# Side-chain choices in a minibinder against Entamoeba PAI

The target is the putative protease synthase and sporulation negative regulatory protein PAI from Entamoeba.

Target sequence: MNFESKIVQLEDIPKLQEITKITFYSTYNDNLLSPEARDAIYNYLYNTEQLKQQISSNYQFVFHYVNSQLFGYTGIEYNSSDDYCYLHDFYLLPSFRGQGLGHKLMYKVKELVLEHHYKKVRLNCHQQNTARQFYEKQGFHFVKNLNTIFNGFDLLDMEMEFIF

Starting binder sequence: MPKMNEEDEKAFQVKGALVREMLSGASEETRKKNLEELKERLKKMKARNPEAFRLQVFLIRMMVKAASEKAQISKEELEALLKELEQ

The predicted pose of the binder on its target:
């Protein structure tokens, strides 16, 4: 298998939007969010001006390929005021799920983090999500419950950390 | 999923608080005051960040749908404002 990664540039924003729409809508189906809610939240988070600002700052999106096929993307925020970076986006395209590629994507995240001179990576995860088990298997440990309240609802999210 | 920036989160919560007060059995005076302040803040949001405006409008509509029928006047006032600003 041949694995490659490409840092997302400004000219790649239309492609990033195509990919993030697929992953966002497949992750947040009708059981979690109504179609109207998904549209409103997606457009707020992934509009062109937002992505331009992120790409021009301390936020890096990366496309990941296996045998020249895009299989996932990541987004990492590198903050100089903290001794950890933040993994905000970690997604496999639907057709590549269930094939053990999550481990390979996490290996690429760890490489990127080390290249940026960080020894710690943090992320948010829902307390009851099967992704928690995946992150624990990758060496992440519980840090704290975040108690994020959105529109009156507790998101039941928690913060996890990986230390090299 | 990307994290909402802290400035937007605060701006969102201020407008949510105005709406929540209107839906909680507010006096006519309070409803009128909050509606006028909400209108000004939503106009600014729409001009500066249309996608944030659309998200805010969606969230206000969710609050209206969930509110008691005892707040019917406030529900009607809020929907009329949102329709006006979406034009």
């Amino acid at each position: 298998m041949n694995f490659e990664s490409k840092i997302v540039q400004l000219e790649d924003i239309p492609k990033l939007q195509e990919i993030t729409k697929i992953t966002f809508y497949s992750t947040y189906n009708d059981n979690l969010l109504s179609p109207e809610a998904r549209d409103a939240i997606y457009n707020y988070l992934y509009n062109t001006e937002q992505l331009k600002q992120q790409i021009s700052s301390n936020y890096q999106f990366v496309f990941h390929y296996v045998n020249s096929q895009l299989f996932g993307y990541t987004g990492i925020e590198y903050n100089s005021s903290d001794d950890y970076c933040y993994l905000h986006d970690f997604y496999l395209l639907p057709s590549f799920r269930g094939q053990g590629l999550g481990h390979k994507l996490m290996y690429k995240v760890k490489e990127l983090v080390l290249e940026h001179h960080y020894k710690k990576v943090r992320l948010n995860c829902h307390q009851q999500n099967t992704a928690r088990q995946f992150y624990e298997k990758q060496g992440f440990h519980f840090v704290k419950n975040l108690n994020t309240i959105f529109n009156g609802f507790d998101l039941l999210d928690m913060e996890m950390e990986f230390i090299f | 999923m990307p994290k909402m920036n802290e400035e937007d989160e605060k701006a969102f919560q201020v407008k949510g608080a105005l709406v929540r007060e209107m839906l909680s059995g507010a006096s006519e005076e309070t409803r009128k005051k909050n509606l006028e302040e909400l209108k000004e803040r939503l106009k600014k949001m729409k001009a500066r960040n249309p996608e944030a405006f659309r998200l805010q409008v969606f969230l206000i509509r969710m609050m209206v749908k969930a509110a008691s029928e005892k707040a019917q006047i406030s529900k009607e006032e809020l929907e009329a404002l949102l329709k006006e600003l979406e034009q």

All structures and binding effects described here are predicted by computation, and none has been measured in a laboratory.

## Round 1: M62→D

The mutation M62→D, in helix 3 of the binder, is predicted to impair binding. The methionine only grazes target N151, and with aspartate the binder cannot be placed reliably on the target, so there are no new contacts to compare. Losing so light a contact does not by itself explain the result. The starting design remains the reference, the best design so far, on which the next variant is built.

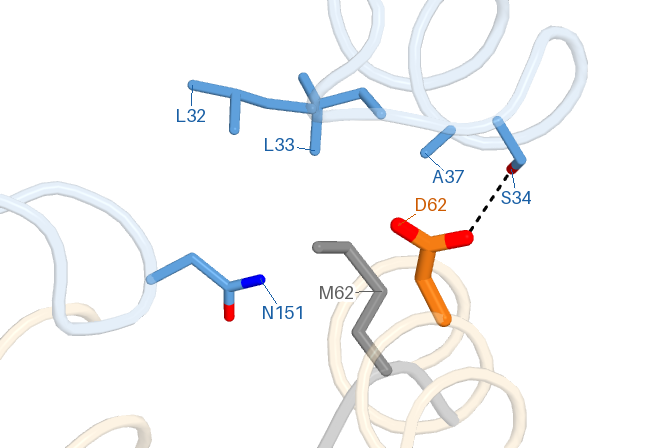
Binder M62→D near target L32, L33, S34, A37 and N151, with the old side chain in gray, the new one in orange and target residues in blue. In every panel, a dashed line is a polar contact in that particular model; a bond that most other predictions lack is treated as absent in the text.

## Round 2: N5→K

Computed binding goes up with N5→K, in the binder's N-terminal loop. Asparagine brushes target Y44, while the longer lysine also reaches Q50 and Q53, though only lightly. Nearby, binder P2 gains packing against target D89, and binder K3 gains a backbone hydrogen bond with target H88. The benefit may therefore come from how the whole loop settles. K5 is carried forward.

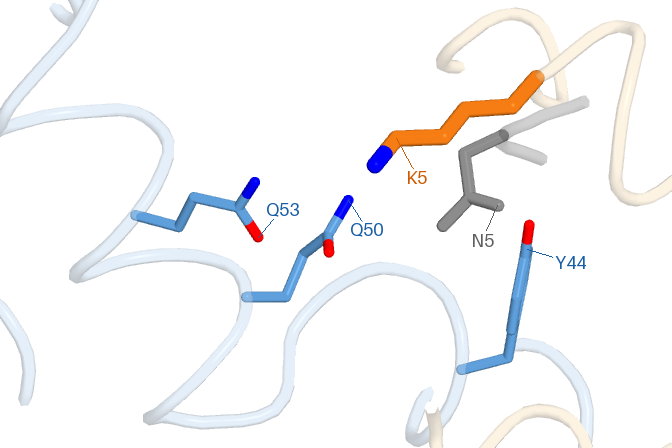
Binder N5→K with target Y44, Q50 and Q53.

## Round 3: A52→Y and F58→W

Together, A52→Y and F58→W in helix 3 are strongly disfavored by the calculation. In the reference, binder A52 rests against target Y44, and binder F58 lies over target E36, A37 and A40. The variant yields no dependable model of the complex.

Both mutations add bulk where the binder's helix meets a helical stretch of the target, so crowding is a plausible cause, but neither can be blamed alone. Both are discarded.

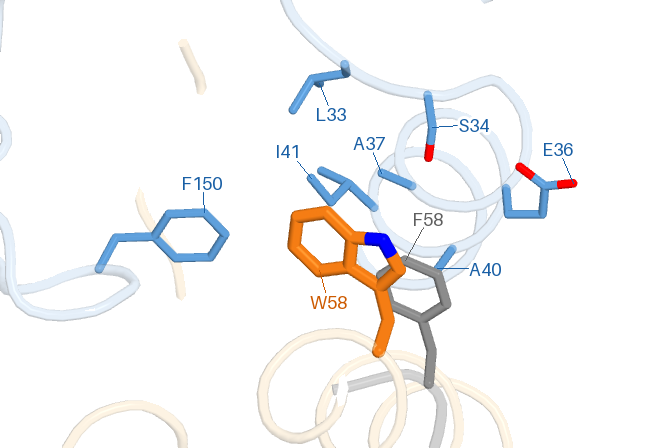
Binder F58→W with target L33, S34, E36, A37, A40, I41 and F150.

## Round 4: E9→M

Predicted affinity increases with E9→M in helix 1. The glutamate makes only glancing contact with target T148, whereas methionine packs against target F150. A flexible, nonpolar side chain probably suits this aromatic ring better than a carboxylate, which prefers to stay hydrated.

Other contacts appear as well. Binder F12 joins in against F150, binder M4 meets target I41, and binder K5 forms a backbone hydrogen bond with target Y44. M9 enters the reference.

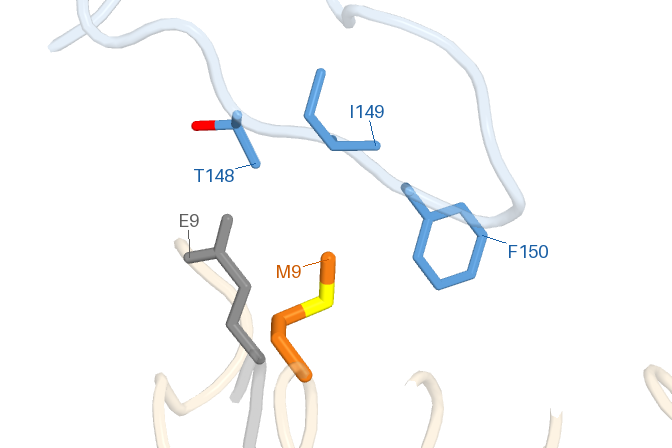
Binder E9→M beside target T148, I149 and F150.

## Round 5: M4→I and F12→I

With M4→I in the N-terminal loop and F12→I in helix 1, computed binding goes down. Binder M4 touches target I41, Y44 and F150, but isoleucine keeps only Y44 and F150. At position 12, phenylalanine lies against F150, while isoleucine finds no lasting partner. The tip of the binder also shifts: M1 trades target F24, Y28 and L45 for C125, and binder P2 picks up Y28.

The shorter, β-branched isoleucines may lack the reach to fill this hydrophobic patch, although their separate effects are unknown. The reference keeps M4 and F12.

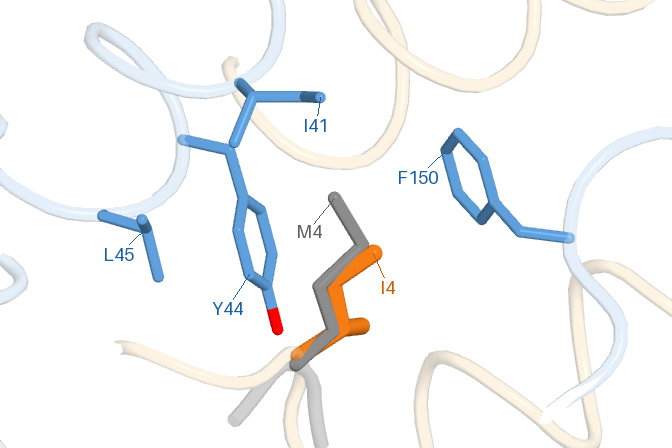
Binder M4→I among target I41, Y44, L45 and F150.

## Round 6: E51→Y

The calculation favors E51→Y in helix 3. Both glutamate and tyrosine lie against target N43 and N47, so a change of partners does not explain the gain. One possibility is that the flat ring covers these neutral amides more fully, without bringing a charge to the interface. Y51 is retained.

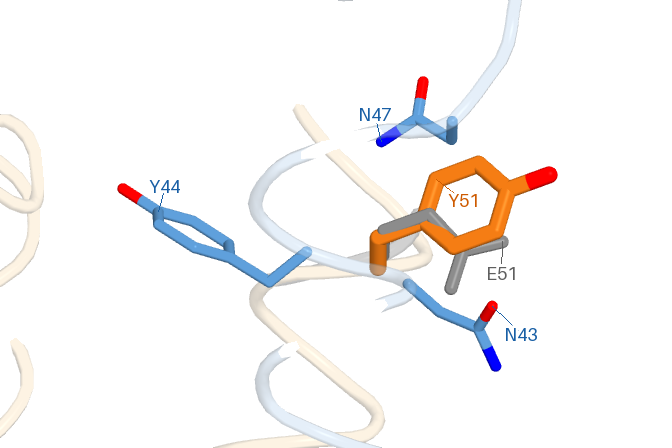
Binder E51→Y with target N43, Y44 and N47.

## Round 7: K3→P and Y51→E

Predicted affinity decreases when K3→P in the N-terminal loop is combined with Y51→E in helix 3. Binder K3 hydrogen-bonds to target Y86 and packs against Y86, H88 and N124, of which proline retains only H88. Binder E51 still meets target N43 and N47. Elsewhere, binder M1 gains a main-chain hydrogen bond with H88, and binder F58 contacts target A40.

Reversing the mutation of round 6 probably contributes to the loss. Proline may add to it, but its effect is not isolated. K3 and Y51 stay.

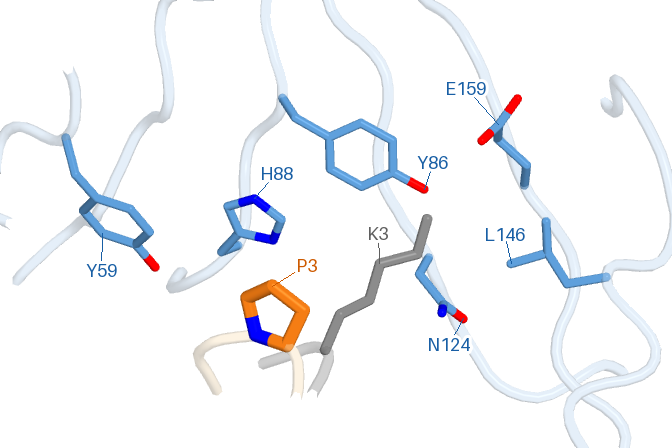
Binder K3→P with nearby target residues, including Y86, H88 and N124.

## Round 8: F58→Y

F58→Y in helix 3 leaves computed binding about the same. Either ring sits against target E36 and A37, and the added hydroxyl gains no hydrogen bond to the target. The site appears to tolerate the extra polar group without making use of it. The reference is unchanged.

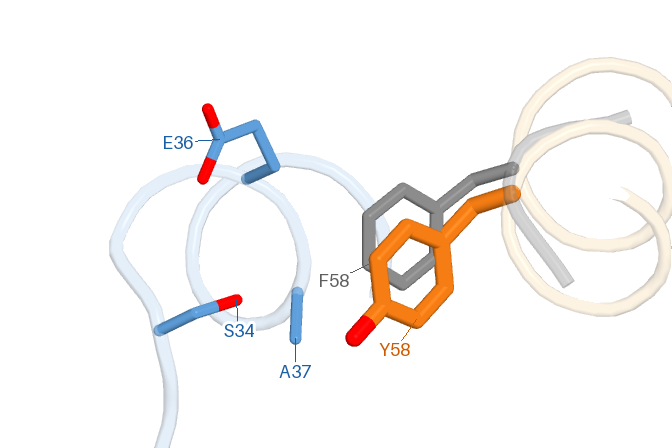
Binder F58→Y beside target S34, E36 and A37.

## Round 9: Y51→N

Y51→N in helix 3 is predicted to impair binding severely. Asparagine keeps the contact with target N47 but no longer reaches N43, and added packing between binder F58 and target A40 does not compensate.

Taken with round 6, this suggests that position 51 needs both length and surface area. Asparagine falls short, glutamate spans N43 and N47, and tyrosine spans them with a broad ring. Y51 remains in the reference.

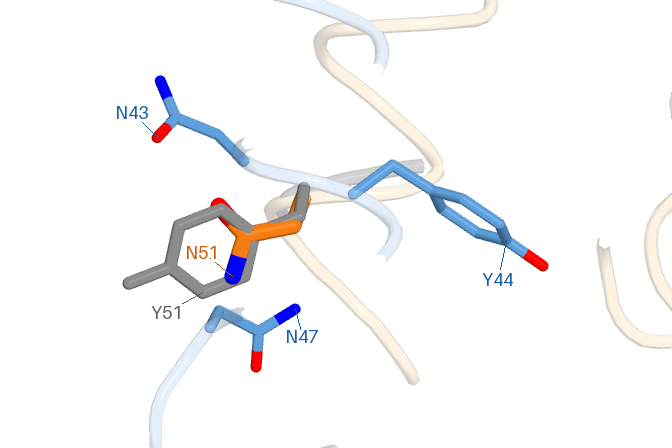
Binder Y51→N with target N43, Y44 and N47.

## Round 10: F58→V

With F58→V in helix 3, predicted affinity increases. Although smaller, valine contacts target A40 as well as E36 and A37. Binder R54 gains a salt bridge to E36 and binder L55 gains packing against target I41, while binder M1 loses target F24.

A compact side chain may let the helices fit together more closely over the target's small alanines. This reading agrees with the neutral result for tyrosine and is compatible with the poor result for the pair containing tryptophan. V58 is carried forward.

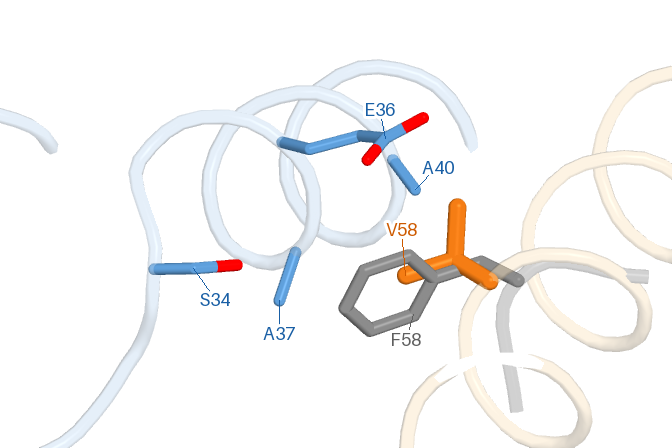
Binder F58→V with target S34, E36, A37 and A40.

## Round 11: Q13→N and M62→D

The combination of Q13→N in helix 1 and M62→D in helix 3 is predicted to improve binding. Binder Q13 hardly meets target I149, but asparagine packs against it and hydrogen-bonds to the backbone of I149, N151 and G152. An amide can both donate and accept hydrogen bonds, and the shorter side chain seems to position it well for this loop.

Binder D62 replaces methionine's faint contacts with target A37 and N151 with a hydrogen bond to target S34. Binder R20 and M1 also gain hydrogen bonds to the backbones of target N151 and H88, respectively, while the N-terminal loop gives up interactions with target Y91, Y86 and Q50.

M62→D alone is disfavored in round 1. Either N13 outweighs a cost of D62, or the mutations now present make aspartate acceptable, and this comparison cannot tell which. Both join the reference.

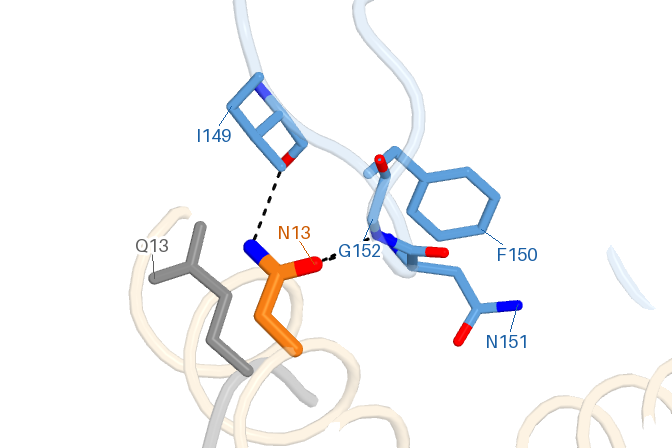
Binder Q13→N beside target I149, F150, N151 and G152.

## Round 12: K5→P and R54→N

Computed binding goes down with K5→P in the N-terminal loop and R54→N in helix 3. Position 5 loses its backbone hydrogen bond with target Y44, while position 54 only skims target A40 with either residue. Target L45 and Y86 gain contacts with the binder's loop, but binder M4 loses target I41, binder L59 loses target F150, and binder R20 loses its bond to target N151.

Proline has no backbone NH and restricts the chain's shape, which could account for the disturbance, but a contribution from N54 cannot be excluded. Neither mutation is kept.

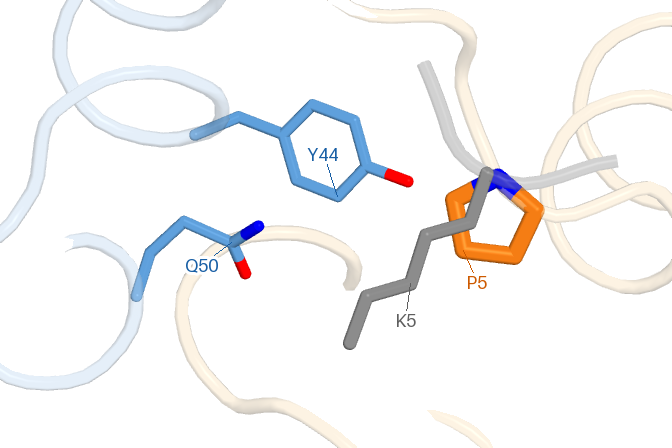
Binder K5→P with target Y44 and Q50.

## Round 13: M4→Y

Predicted affinity holds roughly steady with M4→Y in the N-terminal loop. Tyrosine gives up methionine's packing against target I41, Y44 and F150, and instead touches and hydrogen-bonds to target T148. Binder K3 meanwhile gains contact with target Y59 and a salt bridge to target E77. The gains and losses appear to cancel, and M4 stays.

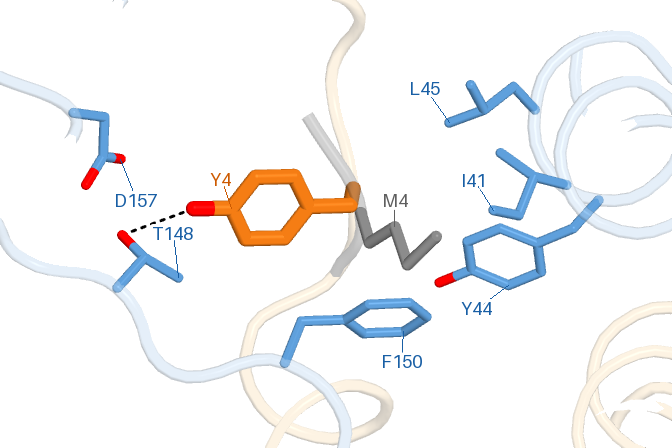
Binder M4→Y among target I41, Y44, L45, T148, F150 and D157.

## Round 14: K5→E

The charge reversal K5→E in the N-terminal loop is neither favored nor disfavored by the calculation. Glutamate preserves the backbone hydrogen bond with target Y44. Binder K3 gains a salt bridge to target E77, and binder M4 loses target I41. A positive charge at position 5 thus seems unnecessary, though the reference keeps K5.

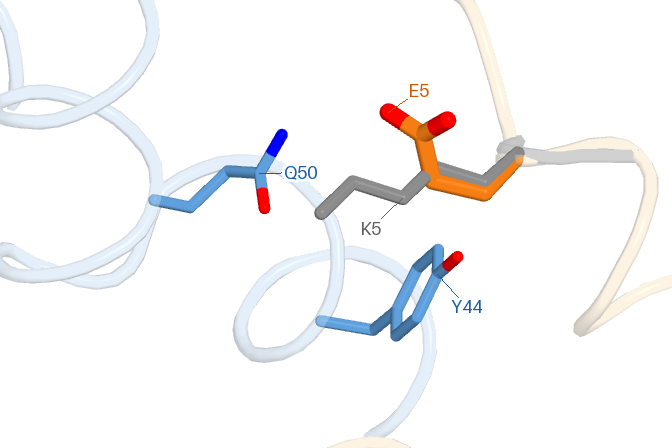
Binder K5→E with target Y44 and Q50.

## Round 15: D62→E

D62→E in helix 3 makes little difference to computed binding. Both carboxylates hydrogen-bond to target S34. The longer glutamate also comes close to the negative charge of target E36, with no evident net penalty. D62 is retained.

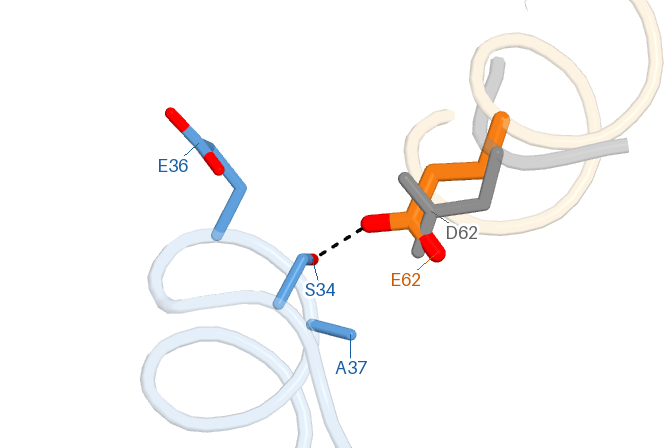
Binder D62→E beside target S34, E36 and A37.

## Round 16: K15→H

After K15→H in helix 1, predicted affinity is essentially unchanged. Neither side chain makes persistent contact with the target, which probably explains why size and charge matter little here. The reference keeps K15.

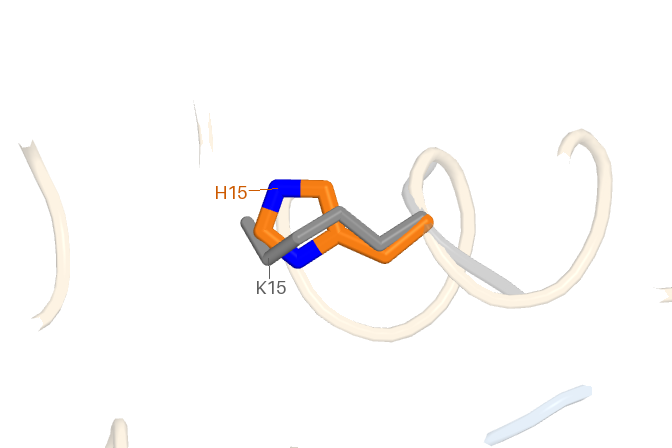
Binder K15→H, with no target residue near enough to be drawn.

## Round 17: K5→I

Computed binding stays about level with K5→I in the N-terminal loop. The backbone hydrogen bond with target Y44 survives and, as in round 14, binder K3 pairs with target E77 while binder M4 loses target I41. Positive, negative and nonpolar residues perform alike, suggesting that position 5 acts mainly through its backbone. K5 remains.

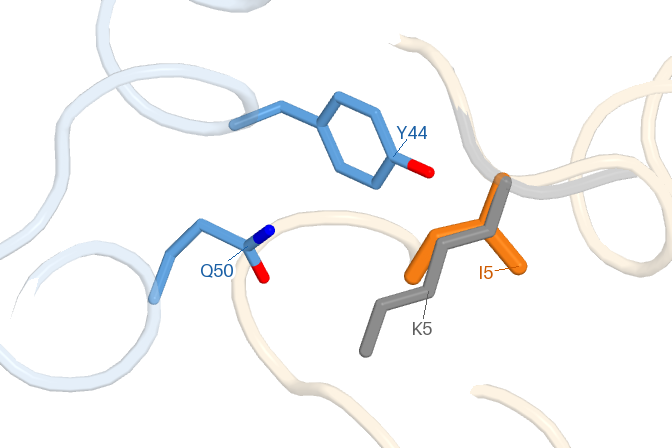
Binder K5→I with target Y44 and Q50.

## The final design

The best design overall is the reference established in round 11. It carries N5→K, E9→M, Q13→N, E51→Y, F58→V and M62→D. Its computed binding is far better than that of the starting design, and its interface is predicted with confidence.

Final binder sequence: MPKMKEEDMKAFNVKGALVREMLSGASEETRKKNLEELKERLKKMKARNPYAFRLQVVLIRDMVKAASEKAQISKEELEALLKELEQ

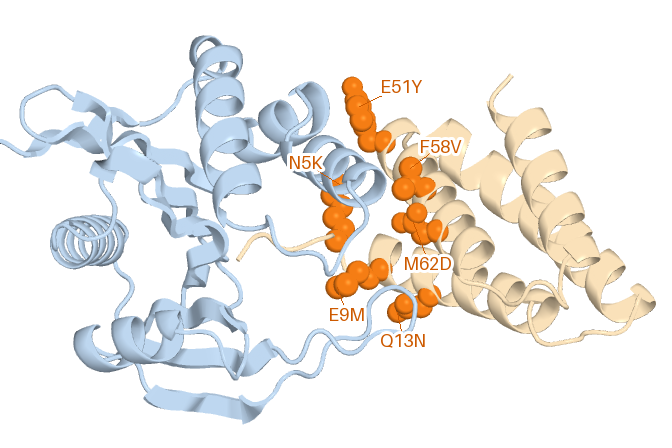
The final complex, with the target in pale blue, the binder in pale orange and side chains that differ from the start as orange spheres.

## What this target wants from a binder

The predictions favor nonpolar coverage of target I41, Y44 and F150, supplied by binder M4, M9, F12, A52, L55 and L59. Methionine is preferred to glutamate at position 9. Along helix 3, the preferred size depends on the site: a broad aromatic residue at position 51 spans target N43 and N47, while a compact hydrophobic one at position 58 fits against target E36, A37 and A40.

Hydrogen bonds surround this packing. Binder M1 pairs with the backbone of target H88, and binder D8 and position 5 engage target Y44, with lysine, glutamate and isoleucine all acceptable at 5. Binder N13 and R20 bond to the backbone of the target's I149–G152 loop, and either acidic residue at position 62 reaches target S34. The support for N13 and D62 applies to them as a pair.

The calculations argue against a short polar residue such as asparagine at position 51, and against introducing D62 alone into the starting design. They also disfavor large aromatics at 52 and 58 together, isoleucines at 4 and 12 together, and the variants with proline at 3 or 5, although each proline is tested only alongside another mutation.